# Editing a nanobody against an effector-binding domain-containing protein

The target is an effector-binding domain-containing protein.

Target sequence: MDYEIKLLDLPAQPVLIMHAVLPVEKLPEFFGKAFGGVMAYLGEIGEAPTGMPFGAYYNLDMSALEIEAGFPVAHKLPDRGELLCKEIPAGKFVSTVHRGAYDTMVPAYEAMTEWAKTNHLEPSGVAYEYYLNDPSADPSIVAETEVRFPVKE

Starting nanobody sequence: QVQLVESGGGLVQAGDSLRLSCAASGRTSRINIMAWFRQAPGKEREFVAAIDWSDGSTYYADSVRGRFTISKDNAKNTVNLRMNSLKSEDTAIYYCAANVANFRNLVSLDYVYQYWGQGTQVTVSS

Backbone model:
């Protein structure tokens, strides 16, 4: 699969997230809880997210994934229960859009890693996935996921 | 800071039609998408239909496409769901939902909606 890979230079981004360590089978339930919780909090205070729902993956252990899930927001907000306000650091990111089911994403990760290596950029080991559409809404829709790796020169 | 109130639910026979309304109040000028979801006893809440407030684009779950019509009335800040050819499997509590972000590609996901109504019961007897 051919990927269009970009290098982005982004400002710091406040986010509202929920954190967990869980097996991959629990991800759909966790995403529902995290995204719903963030949106309920934002609704209570009359604010909107500034970007797409995302997951941040800190490891690749499918029996104990360390993940944060939530939304970008306009500014820092107080923590609320399990919801934490954090910040994606400013810096450079390797980015591509994967089209296909989640179990077909390994080639995207491999292409991004090789592209970073070829361009003398060192990935930090965190992967951000931004969920751009919902293929369950229409059978003609192919899932689109933007993947970003923070990198250093 | 948006309040949503559903109305129009009730008991009907299979094959009948019914019209639900959702009145929005508060900071309604910020609404981008309004939607209907439903939840039958013992089932997960599921997407029914959505309408983009700015351009009127509509979205439907496959189970209701061709039978249900979502529409908006800007003068009254309302969204309507006209349900034709009702079946017993349409029995559910129907919830109105709204968001103020532009999530056109995610309209069927309940967790992208910030505001919810209390729900209105629709019961379709055979």
């Amino acid at each position: 699969m051919d990927y269009e890979i970009k290098l982005l230079d982004l400002p710091a981004q406040p986010v509202l997230i929920m954190h967990a360590v869980l097996p991959v089978e629990k991800l759909p339930e966790f995403f529902g809880k995290a995204f719903g919780g963030v949106m309920a909090y934002l609704g209570e205070i009359g604010e909107a997210p500034t970007g797409m729902p995302f997951g941040a993956y800190y490891n690749l252990d499918m029996s104990a994934l360390e993940i944060e899930a939530g939304f970008p927001v306009a500014h820092k907000l107080p923590d609320r229960g399990e919801l934490l306000c954090k910040e994606i650091p400013a810096g450079k990111f390797v980015s591509t859009v994967h089209r296909g089911a989640y179990d077909t994403m390994v080639p995207a990760y491999e292409a991004m890693t090789e592209w970073a290596k070829t361009n003398h950029l060192e990935p930090s080991g965190v992967a951000y996935e931004y969920y751009l559409n919902d293929p369950s809404a229409d059978p003609s829709i192919v899932a689109e996921t933007e993947v970003r790796f923070p990198v250093k020169e | 800071q948006v309040q949503l109130v559903e109305s129009g639910g009730g008991l009907v026979q299979a094959g009948d039609s019914l019209r639900l309304s959702c009145a929005a109040s508060g900071r309604t000028s910020r609404i981008n998408i309004m939607a209907w979801f439903r939840q039958a006893p013992g089932k997960e809440r599921e997407f029914v239909a959505a309408i983009d407030w700015s351009d009127g684009s509509t979205y439907y779950a496959d189970s209701v496409r061709g039978r249900f019509t979502i529409s908006k009335d800007n003068a009254k800040n309302t969204v309507n769901l006209r349900m034709n050819s009702l079946k017993s499997e349409d029995t559910a509590i129907y919830y109105c939902a709204a968001n103020v972000a532009n999530f056109r590609n995610l309209v069927s996901l309940d967790y992208v909606y910030q505001y919810w109504g209390q729900g209105t019961q629709v019961t379709v007897s055979s």

All structures and binding effects described here are inferred by computation rather than observed.

## Step 1: V100L/L109R

Both edits lie in the binder's CDR3 loop, where V100 rests against target A48 and L109 against target D134. The V100L/L109R variant is predicted to bind far better than the starting design and becomes the parent for further edits.

The longer L100 contacts target G46 instead, while R109 stays against target D134. A positive charge plausibly suits that acidic neighbor better than leucine does, although either edit could be responsible for the gain.

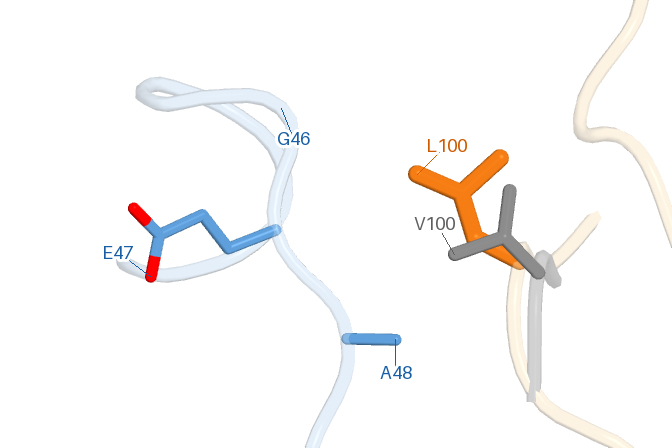
V100L beside target G46, E47 and A48, with the old side chain in gray, the new one in orange and target residues in blue. Throughout, dashed lines are the polar contacts of just the one model drawn; only those that persist from model to model count as bonds in the text.

## Step 2: N105R/Y111I

In CDR3, N105 touches target N133 and shares a backbone-to-backbone hydrogen bond with target D134, while Y111 lies against target F35. With N105R/Y111I installed, the nanobody is expected to be a far inferior binder, and the parent is retained.

The variant cannot be placed reliably on the target. Loss of aromatic packing at position 111 or crowding by arginine at 105 could be the cause.

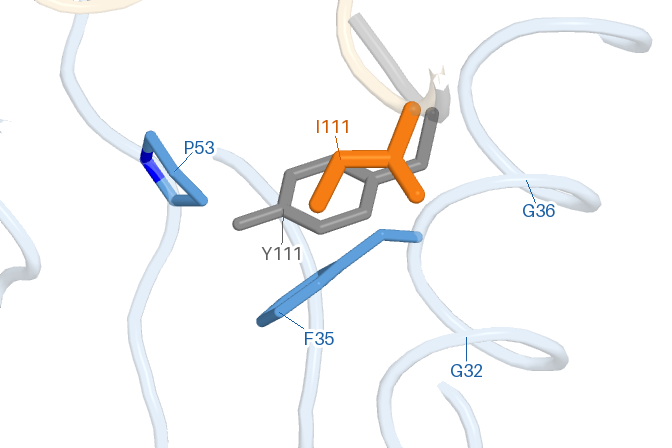
Y111I with target G32, F35, G36 and P53.

## Step 3: F103L

F103 in CDR3 contacts a hydrophobic patch formed by target P49, M52 and F71. F103L is a predicted gain for binding and is carried forward.

L103 keeps only the contact with target M52, and binder Q114 gains one with target G43. The smaller, still hydrophobic side chain may let the loop settle more comfortably, since the shorter reach of leucine does not itself explain a gain.

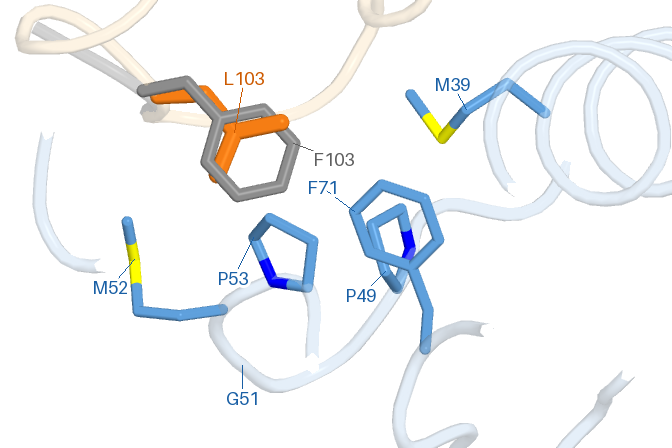
F103L among target M39, P49, G51, M52, P53 and F71.

## Step 4: R30W/L100Y/L103M/L106F

R30 in CDR1 hydrogen-bonds to the backbone of target G46. In CDR3, L100 touches that same glycine, L103 touches target M52, and L106 sits against target M52, P53, N133 and D134. Together the edits render the binder much less potent in predicted binding, so none is kept.

No dependable binding geometry emerges. Three new aromatic rings may overcrowd the interface, and tryptophan is unlikely to reproduce the arginine's hydrogen bond, but the individual effects cannot be separated.

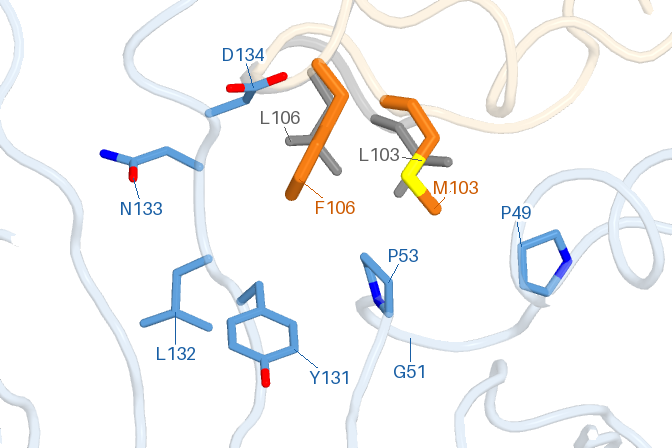
L106F and L103M with target P49, G51, P53 and Y131 through D134.

## Step 5: L106V/Q114S

L106 spans two target loops, at M52/P53 and N133/D134. Q114, also in CDR3, lies against target M39 and G43 and hydrogen-bonds to the backbone of target E47. Computed binding for L106V/Q114S shows a large loss relative to the parent, which stays in place.

V106 no longer reaches target P53. S114 forms a hydrogen bond to the backbone of target M39 but gives up the glutamine's packing and its bond to target E47. The shorter side chains probably leave the interface underfilled at one or both sites.

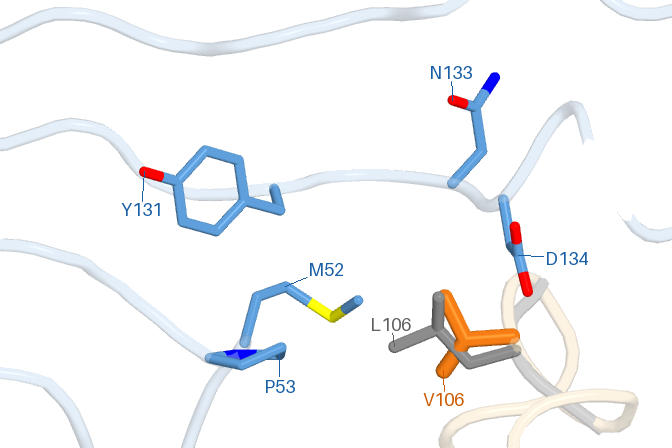
L106V with target M52, P53, Y131, N133 and D134.

## Step 6: R30T

This edit replaces only the CDR1 arginine that hydrogen-bonds to the backbone of target G46. Predicted binding by the R30T variant trails that of the parent, and R30 stays.

T30 makes no persistent contact with the target. Threonine can donate a hydrogen bond but is probably too short to do so here, and it also removes a positive charge near target E47.

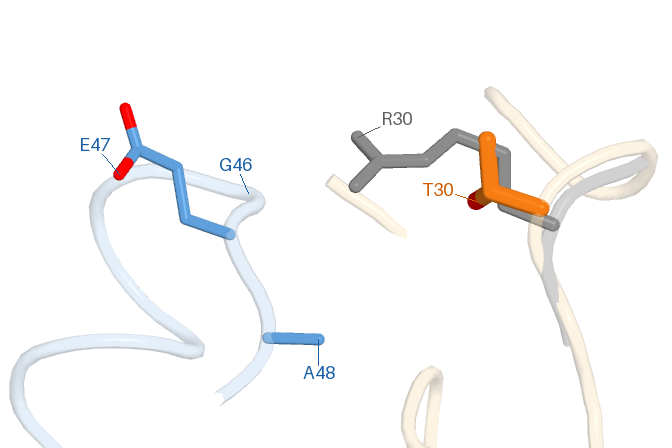
R30T with target G46, E47 and A48.

## Step 7: L103T/N105W/L106E/Q114Y

All four positions are in CDR3. L103 contacts target M52, N105 contacts target N133, L106 bridges the loops bearing those residues, and Q114 engages target M39, G43 and E47. The variant is modelled as binding far worse and is set aside.

Its position on the target is uncertain. Among several possible causes, glutamate at 106 would bring a negative charge close to target D134, and threonine at 103 would offer less hydrophobic surface.

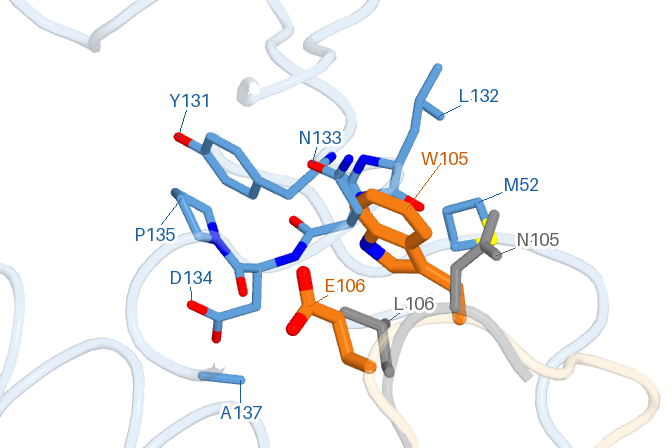
N105W and L106E, superimposed on the parent's pose, with target M52, Y131 through P135, and A137.

## Step 8: L106R/Y111E

These edits put charges into CDR3 where L106 meets target M52, P53, N133 and D134, and where Y111 meets target F35. With L106R/Y111E installed, the nanobody is predicted to be a much poorer binder, leaving the parent unchanged.

The modelled complex is too uncertain to assign contacts. Burying charged groups against methionine, proline or phenylalanine is generally costly, which may outweigh any attraction between R106 and target D134.

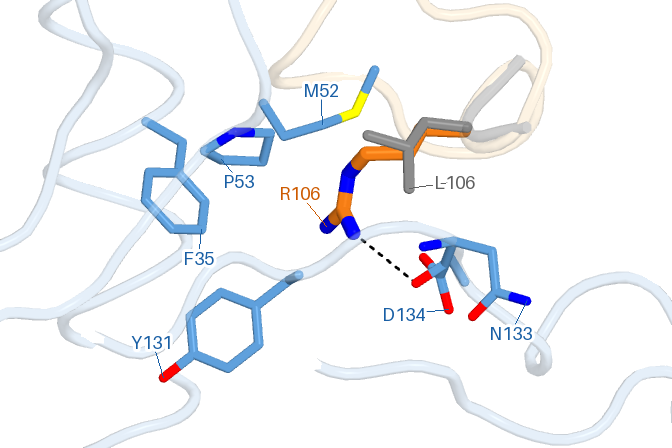
L106R with target F35, M52, P53, Y131, N133 and D134.

## Step 9: W53R/L106F

Binder W53 in CDR2 has no lasting target contact, whereas L106 touches target M52, P53, N133 and D134. W53R/L106F is a computed gain for binding, and both edits enter the parent.

R53 likewise forms no stable contact. F106 exchanges target M52 for L132 and keeps the other partners. Binder L100 now also touches target E47, and Q114 adds a hydrogen bond to the backbone of target M39. The broader ring may fit this surface better, although an indirect contribution from R53 cannot be excluded. The result also suggests that L106F alone does not account for the loss in step 4.

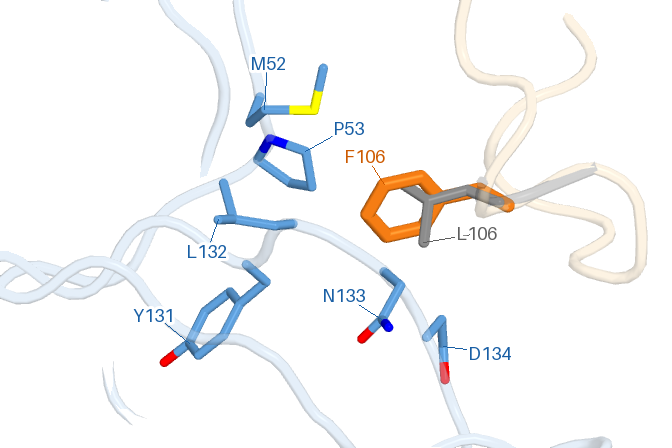
L106F with target M52, P53 and Y131 through D134.

## Step 10: F106N/Y111W

In the parent's CDR3, F106 covers target P53, L132, N133 and D134, while Y111 contacts target F35 and hydrogen-bonds to target D134. F106N/Y111W is expected to render the binder far less potent at binding, and the pair is dropped.

N106 retains only target N133 and D134. W111 reaches target F35, P53 and F71 but lacks the tyrosine's hydrogen bond, and Q114 loses its bond to the backbone of target M39. The wider packing of tryptophan apparently does not offset these losses.

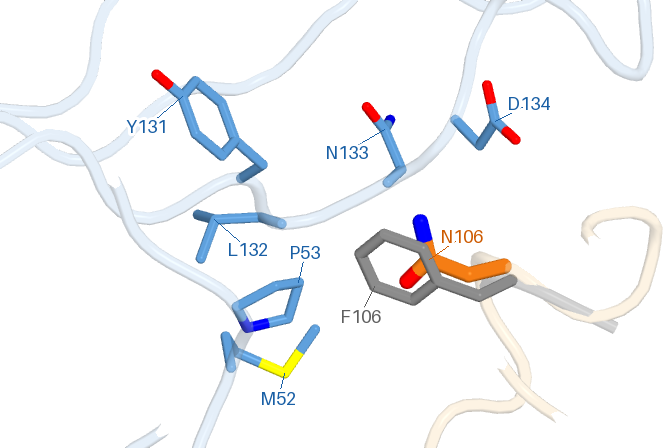
F106N with target M52, P53 and Y131 through D134.

## Step 11: R30T/N105Y/V112Y/Q114T

Three of these binder residues hydrogen-bond to the target backbone: R30 at G46, N105 at L132, and Q114 at M39 and E47. The fourth, V112 in CDR3, only grazes target M39. Predicted binding for this variant shows a large loss relative to the parent, so the edits are discarded.

No trustworthy arrangement of the complex is found. R30T is already unfavorable alone, and disturbing further backbone hydrogen bonds may compound its effect.

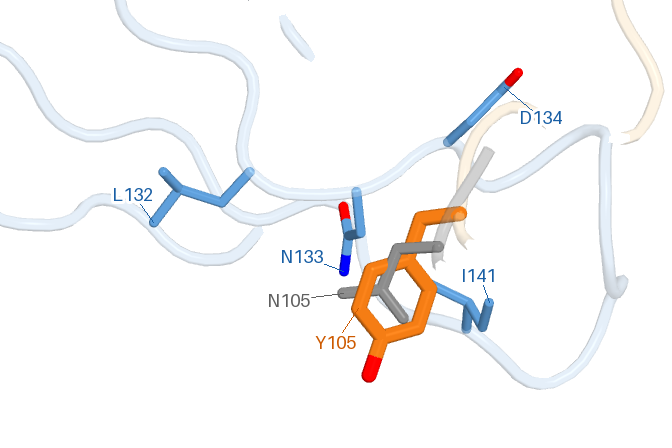
N105Y with target L132, N133, D134 and I141.

## Step 12: V112I

V112I adds one carbon to the CDR3 side chain that brushes target M39. Modelled binding by the variant resembles that of the parent, which is kept.

I112 touches target M39 just as lightly, and binder F106 picks up a contact with target Y131. A conservative change at so marginal a contact seems to matter little.

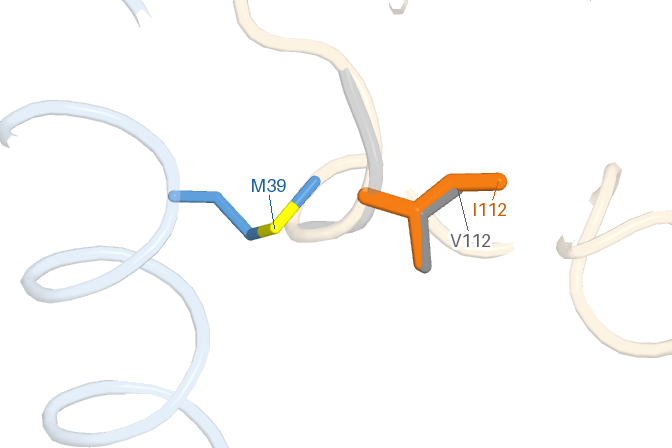
V112I beside target M39.

## Step 13: A101V/F106G/R109N/Q114N

Within CDR3, A101 touches target P49, F106 covers target P53 and L132 through D134, and Q114 engages target M39, G43 and E47. In this parent, R109 forms a salt bridge with target D134 and a hydrogen bond with target S136. The variant is predicted to bind far worse and is not carried forward.

Its binding mode is unresolved. Glycine removes the entire side chain at 106 and may loosen the loop, a plausible cause that cannot be separated from the other edits.

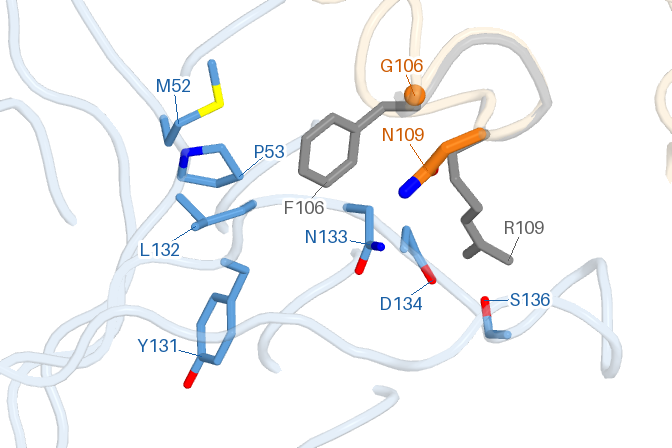
F106G and R109N, superimposed on the parent's pose, with target M52, P53, Y131 through D134, and S136.

## Step 14: N32E/N99V/R109Q/V112I

Binder N32 in CDR1 and N99 in CDR3 make no consistent target contact. R109 pairs with target D134 and hydrogen-bonds to target S136, and V112 skims target M39. With these edits installed, the nanobody is predicted to be a superior binder and becomes the parent.

E32 still has no regular partner, while V99 and I112 touch target M39 only faintly. Q109 stays against target D134 without the salt bridge or the hydrogen bond, and L100 loses target E47. These contacts do not explain the gain, though they suggest the salt bridge is dispensable in this setting.

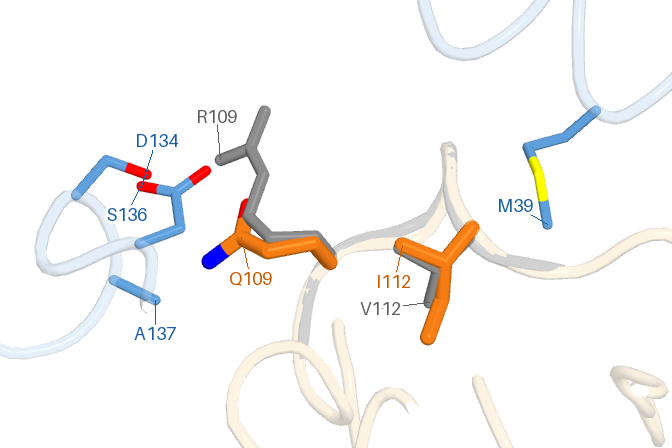
R109Q and V112I with target M39, D134, S136 and A137.

## Step 15: L100I/N105H

In CDR3, L100 contacts target G46, while N105 lies against target N133 and hydrogen-bonds to the backbone of target L132. L100I/N105H is computed to be about binding-neutral, and the parent stands.

I100 extends across target G46, E47 and A48. H105 keeps the contact with target N133 but loses the hydrogen bond. The two effects may cancel, or both may be small.

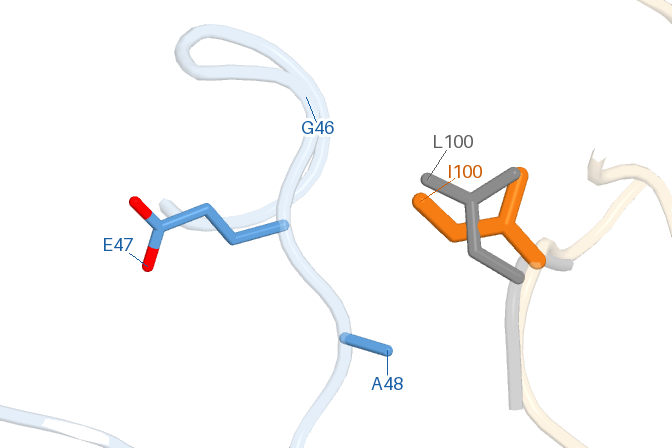
L100I with target G46, E47 and A48.

## The final design and what the predictions favor

The best design is the step 14 variant, which carries N32E/W53R/N99V/V100L/F103L/L106F/L109Q/V112I relative to the start. It is predicted to bind far better than the starting nanobody, and its interface is modelled with confidence.

Final sequence: QVQLVESGGGLVQAGDSLRLSCAASGRTSRIEIMAWFRQAPGKEREFVAAIDRSDGSTYYADSVRGRFTISKDNAKNTVNLRMNSLKSEDTAIYYCAAVLANLRNFVSQDYIYQYWGQGTQVTVSS

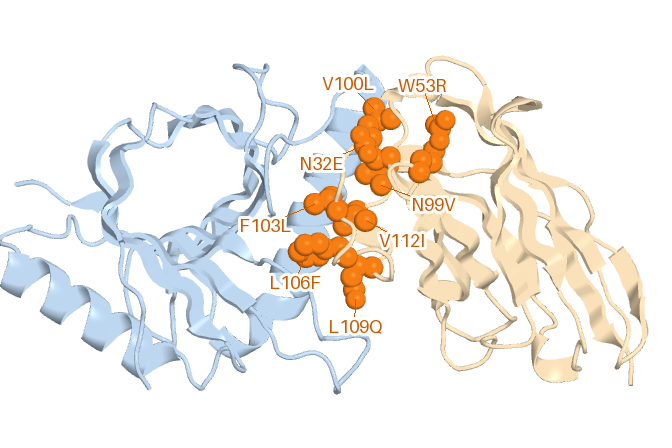
The final complex, with the target in pale blue, the binder in pale orange and side chains that differ from the start as orange spheres.

The predictions favor an interface carried mainly by CDR3, with a hydrophobic center. Leucine is preferred to phenylalanine at binder position 103, against target M52. Position 106 appears to want a large nonpolar side chain, leucine or phenylalanine, over target P53 and the loop around N133. Binder Y111 supplies both a ring for target F35 and a hydrogen bond to target D134. Binder L100 and A101 add packing at target G46 and P49, and isoleucine appears tolerated at 100.

Around this center, the favored designs hydrogen-bond to the target backbone: binder R30 to G46, N105 to L132 and Q114 to E47, joined in the final model by Y115 to G43 and framework Q1 to E44. Of these, only R30 is tested alone, and its long side chain is preferred to threonine. Binder position 109, beside target D134, accommodates a long polar residue, either arginine or glutamine.

The predictions argue against small or charged residues at binder position 106, and against replacing Y111 or Q114. Every variant with such a change fares far worse, although each also carries other edits. They favor keeping the hydrophobic center filled and its surrounding hydrogen bonds within reach, without adding several bulky side chains at once.